The target is subunit F of a V-type ATP synthase from Thermoprotei, or possibly one domain of it, and the binder is a nanobody.

Target sequence: MMVGLSLDEKFRILELVGVECHVVKSEDEALAAFKNLLGRTEVLVVDEDLYEKLSQAMRREIEDARKPPLIVVIPSFRGPRRVILKELRKAISKAVGVELVVFKDLL

Starting nanobody: QVQLVETGGGLVQPGGSLRLSCTASGFPIRFLVMTWYRQAPGKQRELVAVIMPFDGRTNYTDSVRGRFTISRDNTKNMVYLQMNSLKPEDTAVYYCNVDPLGSWGQGTQVTVSS

Predicted structure:
Amino acid sequence: MMVGLSLDEKFRILELVGVECHVVKSEDEALAAFKNLLGRTEVLVVDEDLYEKLSQAMRREIEDARKPPLIVVIPSFRGPRRVILKELRKAISKAVGVELVVFKDLL
Amino acid sequence: QVQLVETGGGLVQPGGSLRLSCTASGFPIRFLVMTWYRQAPGKQRELVAVIMPFDGRTNYTDSVRGRFTISRDNTKNMVYLQMNSLKPEDTAVYYCNVDPLGSWGQGTQVTVSS
Repeated sequence: MMVGLSLDEKFRILELVGVECHVVKSEDEALAAFKNLLGRTEVLVVDEDLYEKLSQAMRREIEDARKPPLIVVIPSFRGPRRVILKELRKAISKAVGVELVVFKDLL
Repeated sequence: QVQLVETGGGLVQPGGSLRLSCTASGFPIRFLVMTWYRQAPGKQRELVAVIMPFDGRTNYTDSVRGRFTISRDNTKNMVYLQMNSLKPEDTAVYYCNVDPLGSWGQGTQVTVSS
């Protein structure tokens, strides 16, 4: 299962490729969401802006996790997205060994 | 599962240089924050360098800033650590990893001694 976390509503575009997106309003809410998502997903997708803000806190939280997720970072929504979404979906399907539902032509 | 293999370590004199390589497989590093850590004898593993996947920003622990450079090659799925002006204090096993925490490989030994 792919889960995503962001402060930016544009991140919800990833729902089109089967990412369960959690978009929150603050860094504190994002960290709380991150803690809740530990142990619930094998892959967690975040945008680069959020990662930069929370990376130290994420490191601290993940030290005690039994099965920490792979943190996959995508660019912030200021540039081209479409090619990256196809590439990301393919890479994640291969990494987790599960074929994702094919969704023809992302945005 | 991302598999990481570190190479390029060795014995070098103070003031010398080494370039470490990390070969990643199982997932494109294009989407990953990549790191180097090191562990000296009798000490805890410490973060050395970080590279962001898209904006290219890097960060370093203070003791290596200005001497070490992390870089990446997304087409080869490789991460590098260029280590210049090496000091005996840099002696350690060096590991690459996926931030915030992935699986550890065997690492590569760097020994700096006269």

Numbering is sequential along each chain, with no antibody scheme applied. The site centres on a hydrophobic target strand, Leu70 to Ile74, flanked by helices carrying Glu48, Tyr51, Glu52 and Arg59 on one side and Glu87, Leu88 and Ala95 on the other. Every structure here, and every gain or loss, is computed rather than measured. Each candidate is built from and compared with the template, the best design so far.

## Candidate 1

The binder changes are Phe31His in CDR1 and Asp99Val and Pro100Val in CDR3. Phe31 lies against target Val72, Ile84, Glu87 and Leu88. Asp99 hydrogen-bonds to target Tyr51 and pairs with Arg59, while Pro100 meets Met58, Arg59, Ile62 and Ile71. When you put these into the binder, predicted affinity falls sharply. No reliable pose emerges. Lost charge pairing and poorer packing may both contribute.

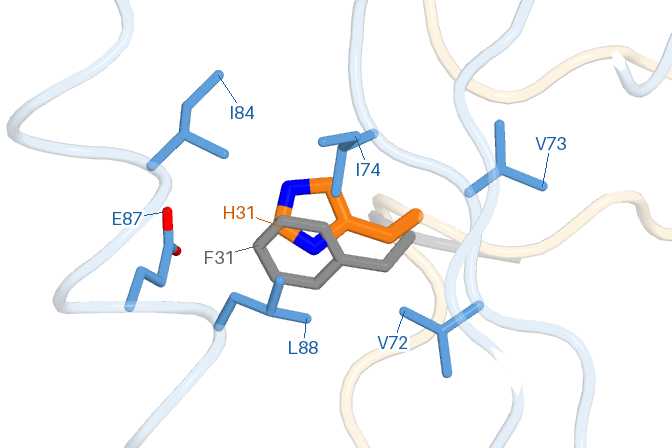
Phe31His, laid onto the template's pose, with the old side chain gray, the new one orange, and target residues including Val72 and Leu88 blue. Only one of the repeated predictions is pictured each time, with dashes for its possible hydrogen bonds; the discussion ignores those that don't recur across predictions.

## Candidate 2

This candidate combines Phe27Leu, Val50Ser and Asp99Arg. Binder Phe27 covers target Leu70, Val72, Ala91, Ile92 and Ala95; Val50 grazes Arg59, the salt-bridge partner of Asp99. Seemingly, predicted affinity is lower than the template's. The binding mode is uncertain, but an arginine facing target Arg59 would plausibly turn attraction into repulsion.

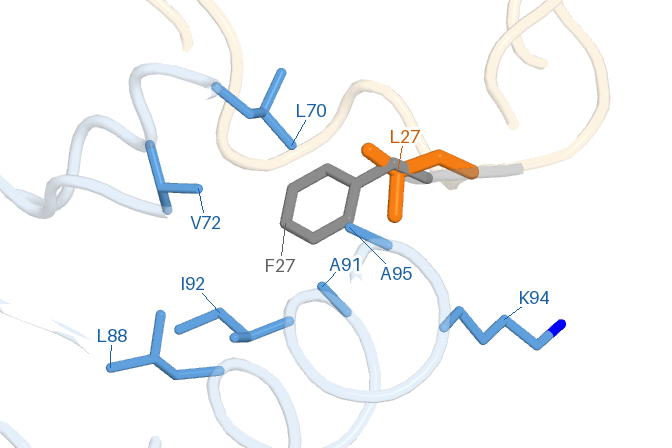
Phe27Leu with target Leu70, Val72 and Ala95.

## Candidate 3

Phe54Asp replaces a CDR2 ring that rests on target Glu48, Ile74, Pro75 and Ile84. In the prediction, this variant looks like a much worse binder than the template. It cannot be placed with confidence. Aspartate likely forfeits hydrophobic contact while bringing negative charge close to target Glu48.

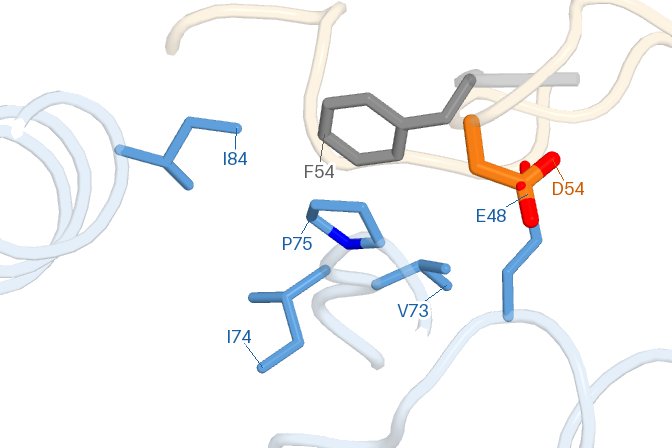
Phe54Asp on the template's pose, with target Glu48, Ile74 and Pro75.

## Candidate 4

Pro53Phe, Phe54His and Arg57Asn all alter CDR2. Binder Pro53 touches target Val73, Phe54 sits beside Ile74 and Pro75, and Arg57 pairs with Glu52. With these introduced, modelled affinity drops steeply. No dependable pose results. Altered loop shape, a more polar ring and the missing charge are all possible causes.

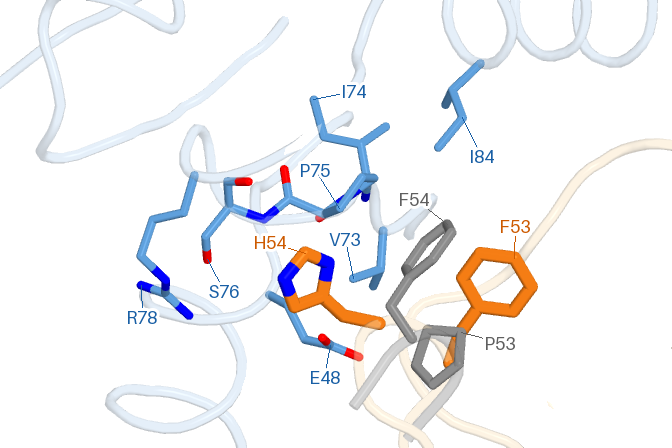
Pro53Phe and Phe54His on the template's pose, with target Glu48, Val73 and Pro75.

## Candidate 5

Pro53Leu alone changes the binder proline next to target Val73. It would seem that this leaves predicted affinity far lower. The complex is again unresolved. Leucine is still hydrophobic, so proline's compactness or its restraint on the backbone probably matters, which would also fit the earlier phenylalanine.

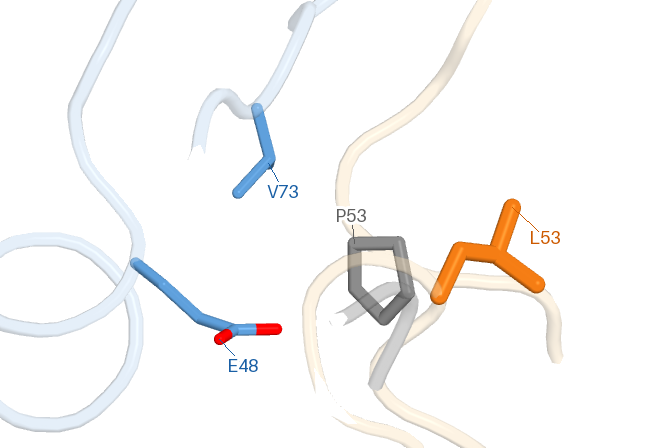
Pro53Leu on the template's pose, with target Glu48 and Val73.

## Candidate 6

The changes are Phe27Trp, Pro28Ala and Val50Leu. Binder Phe27 spans target Leu70, Val72 and the helix around Ala95; Pro28 touches Ala91, and Val50 skims Arg59. As a result of these changes, predicted affinity is gained, and all three enter the template.

Trp27 keeps target Leu70, Val72 and Ala95, exchanging Ala91 and Ile92 for Val43 and Val96. Binder Ala28 has no lasting contact, Leu50 stays marginal, and CDR2 loses some contact with target Glu48. The broader ring may suit this hydrophobic patch, though its share of the gain is not isolated.

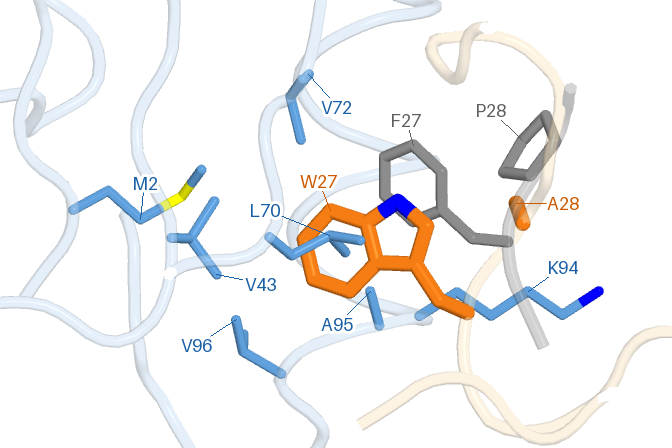
Phe27Trp and Pro28Ala with target Val43, Leu70, Val72 and Ala95.

## Candidate 7

Gly102Tyr adds a side chain at a CDR3 position with no persistent target contact. When you put it into the binder, predicted affinity rises greatly, and Tyr102 joins the template. The ring settles against target Pro69 and Leu70, probably burying nonpolar surface that glycine cannot reach. Smaller shifts follow, including binder Phe31 gaining side-chain contact with target Val73.

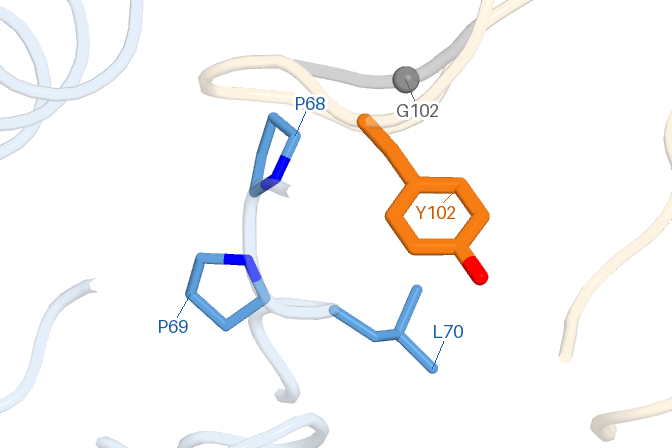
Gly102Tyr with target Pro68, Pro69 and Leu70.

## Candidate 8

Leu32Tyr comes with Asp99Leu. Binder Leu32 nestles against target Leu70 and Val72, while Asp99 engages Tyr51 and Arg59. Seemingly, computed affinity is far below the template's. No trustworthy pose is found. Tyrosine may crowd the strand, and leucine, like the valine and arginine tried at 99, cannot offer a negative charge.

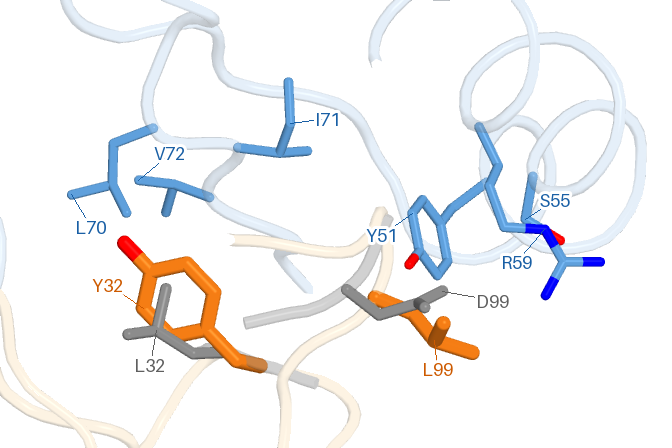
Leu32Tyr and Asp99Leu with target Tyr51, Arg59, Leu70 and Val72.

## Candidate 9

This candidate carries Leu32Phe, Asp55Glu and Leu101Met. Binder Leu32 contacts target Leu70 and Val72, Asp55 pairs with Arg81 near Glu48, and Leu101 touches Ile62. The variant is predicted to be a far weaker binder than the template.

Phe32 additionally reaches target Ile71 and Ala95, but binder Trp27 loses Val43 and Val72, suggesting that the rings compete for room. Glu55 loses the salt bridge and stays near target Glu48, and Met101 moves to Leu70. Any of these could contribute.

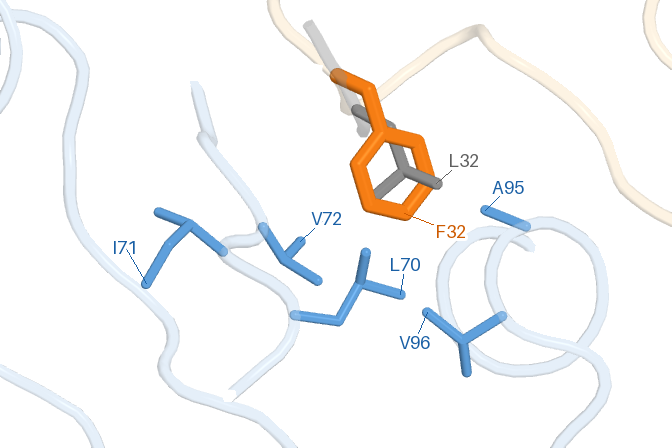
Leu32Phe with target Leu70, Ile71, Val72 and Ala95.

## Candidate 10

Ala28Ser and Leu101His change a binder residue with no regular target contact and another that leans on target Ile62. With both introduced, predicted affinity rises, and the template takes both. Ser28 still has no stable partner, and His101 keeps Ile62. The contacts do not explain the gain.

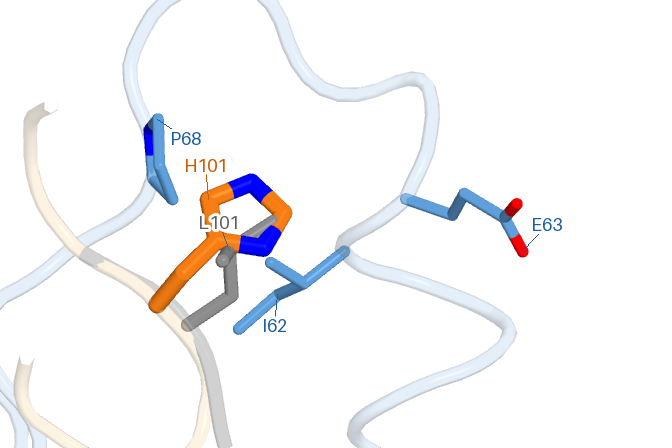
Leu101His with target Ile62, Glu63 and Pro68.

## Candidate 11

Met52Gly is paired with Pro100Asn. Binder Met52 rests on target Tyr51, and Pro100 fits among Met58, Arg59, Ile62 and Ile71. It would seem that the pair leaves modelled affinity much lower. Gly52 loses touch with the target, and Asn100 retains only Ile62 and Ile71. Both thin the nonpolar packing and may loosen their loops.

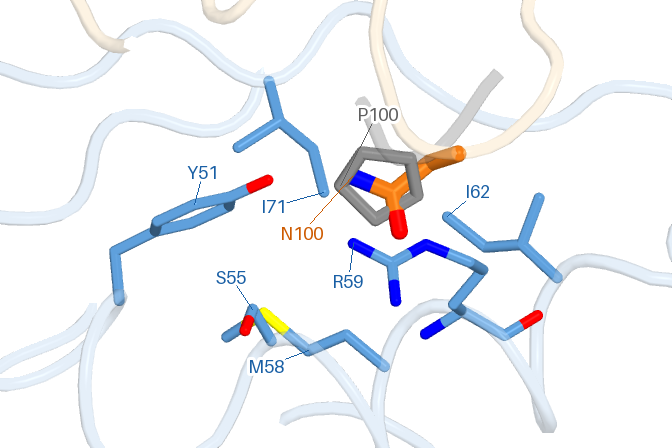
Pro100Asn with target Met58, Arg59, Ile62 and Ile71.

## Candidate 12

The changes are Arg30Tyr and Val98Arg. Binder Arg30 forms a salt bridge with target Glu87, and Val98 touches Leu70. As a result of the pair, much predicted affinity is lost. Tyr30 meets target Ala91 instead, Arg98 stays on Leu70, and the pose shifts, taking binder Trp27 off Val43, Leu70 and Val72. Removing an ion pair and putting a long, charged side chain against nonpolar surface could each be costly.

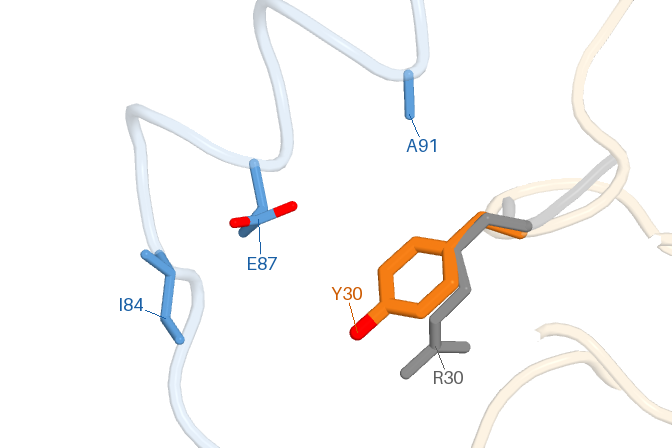
Arg30Tyr with target Ile84, Glu87 and Ala91.

## Candidate 13

Trp27Ile replaces the binder ring covering target Val43, Leu70, Val72 and Ala95. When you put it into the binder, predicted affinity falls a long way. Ile27 holds only Leu70 and Ala95. Hydrophobicity alone appears insufficient here without tryptophan's breadth.

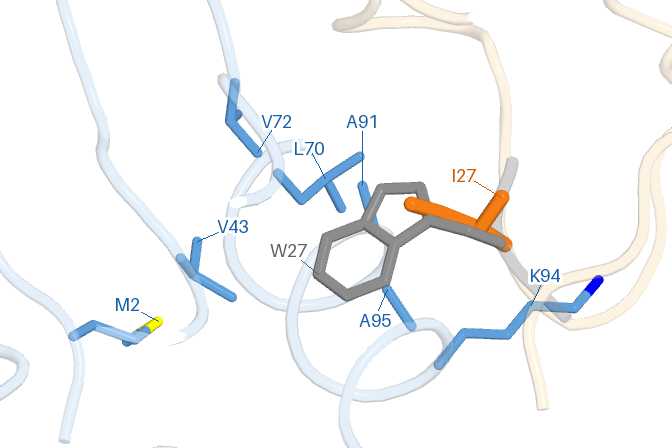
Trp27Ile with target Val43, Leu70, Val72 and Ala95.

## Candidate 14

Leu50Ile accompanies Tyr102Gly. Binder Leu50 brushes target Tyr51 and Arg59, while Tyr102 lies on Pro69 and Leu70. Seemingly, the variant's predicted affinity is much lower than the template's. Ile50 makes the same faint contacts, and Gly102 only grazes target Pro68. Given candidate 7, the missing tyrosine is the likely main cause.

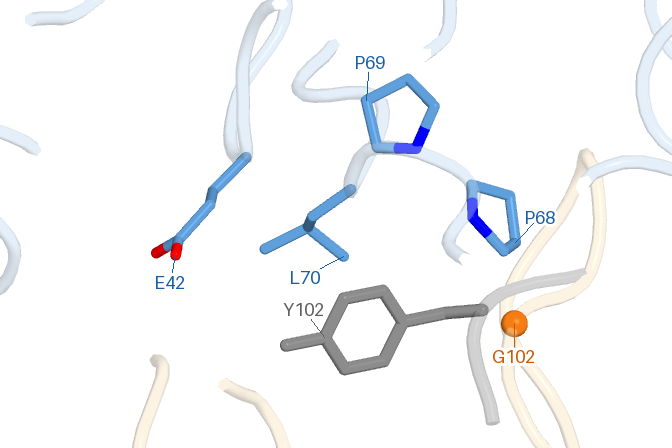
Tyr102Gly with target Pro68, Pro69 and Leu70.

## Candidate 15

This candidate combines Trp27Phe, Arg30Ile and Pro100Asn. Binder Trp27 covers the patch around target Val72, Arg30 pairs with Glu87, and Pro100 sits between Met58 and Ile71. In the model, it looks like a far poorer binder than the template.

The pose moves, leaving Phe27 just skimming target Lys94 and Ile30 skimming Ala91. Asn100 gains a hydrogen bond to target Tyr51 but loses Met58. The new bond apparently cannot offset the lost packing and salt bridge.

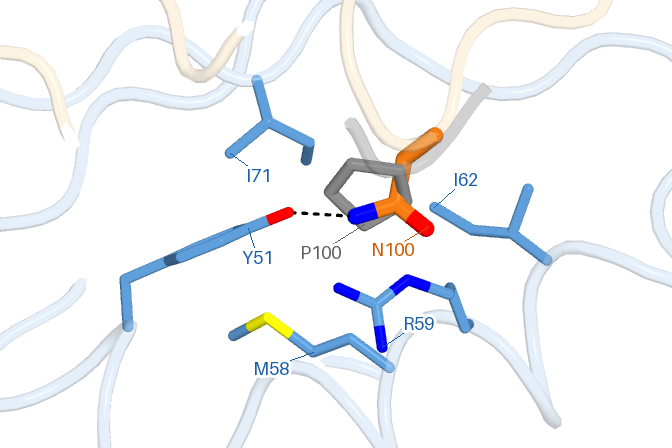
Pro100Asn with target Tyr51, Met58, Arg59 and Ile62.

## Candidate 16

The changes are Phe54Tyr and Asp55Gln. Binder Phe54 contacts target Glu48, Val73, Ile74, Pro75 and Arg81, while Asp55 sits near the like charge of Glu48. With these introduced, expected affinity falls. Tyr54 hydrogen-bonds to the backbone of target Val73 but loses Arg81, and Gln55 removes the charge repulsion. These contacts do not readily explain the decline, though burying the hydroxyl may carry a cost.

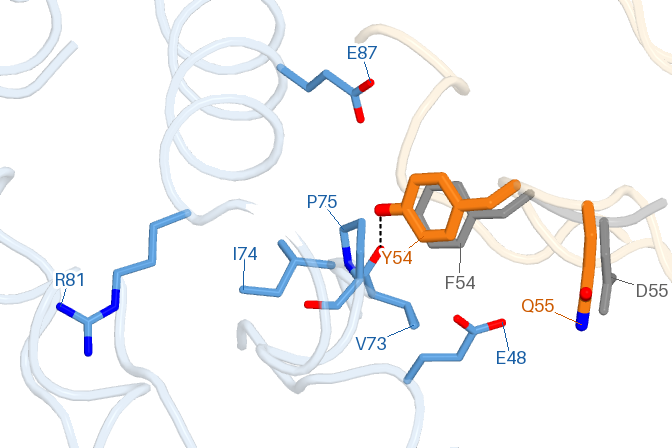
Phe54Tyr and Asp55Gln with target Glu48, Val73 and Arg81.

## Candidate 17

Phe31Asp changes a binder residue that lies against target Val73, Ile74, Pro75, Glu87 and Leu88 and shares a backbone hydrogen bond with Val73. It would seem that this leaves predicted affinity lower. Asp31 keeps the backbone bond but otherwise touches only target Val72. The ring's packing probably matters in its own right, and a negative charge is a poor match near target Glu87.

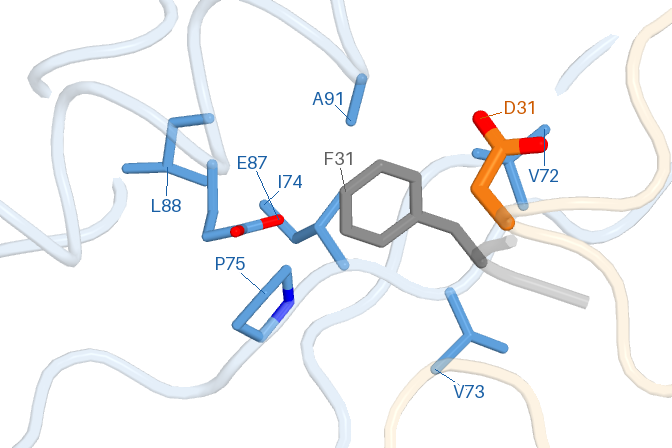
Phe31Asp with target Val72, Val73, Glu87 and Leu88.

## Final design

The best design is candidate 10, carrying Phe27Trp, Pro28Ser, Val50Leu, Leu101His and Gly102Tyr. It is predicted to bind far better than the starting nanobody, with a confidently modelled interface.

Final sequence: QVQLVETGGGLVQPGGSLRLSCTASGWSIRFLVMTWYRQAPGKQRELVALIMPFDGRTNYTDSVRGRFTISRDNTKNMVYLQMNSLKPEDTAVYYCNVDPHYSWGQGTQVTVSS

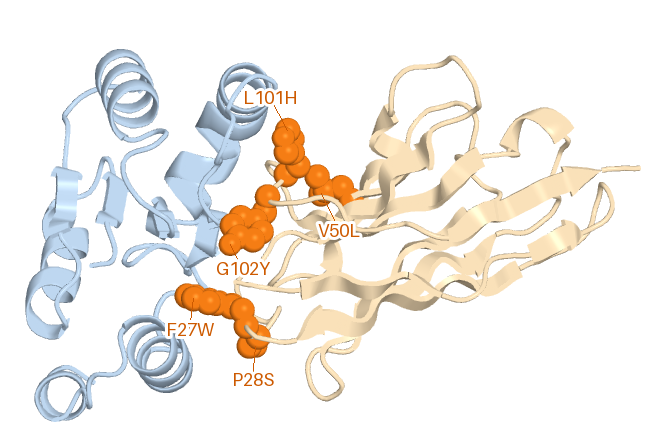
The final complex, with the target pale blue, the binder pale orange, and side chains that differ from the start as orange spheres.

## What this target wants

The predictions favor broad aromatic cover of the target's hydrophobic strand and its surroundings. Binder Trp27 spans target Val43, Leu70, Val72 and Ala95, Tyr102 covers Pro69 and Leu70, and Phe31 and Phe54 meet Val73 to Pro75. Single changes support each of these, as they do proline at binder position 53.

Evidence from combined changes favors keeping the binder's nonpolar Leu32, Met52, Val98 and Pro100. It also favors complementary charges: binder Arg30 against target Glu87, Arg57 against Glu52, and Asp99 against Arg59 and Tyr51. Binder Ser28, Leu50 and His101 arrive in improved candidates, but their individual roles remain unclear.

The predictions argue against shrinking the ring at binder position 27 or removing the one at 102, placing acids at 31 or 54, and replacing Pro53 with a bulkier residue. More tentatively, they discourage aromatics at 32 and giving up salt bridges or nonpolar packing for a new hydrogen bond.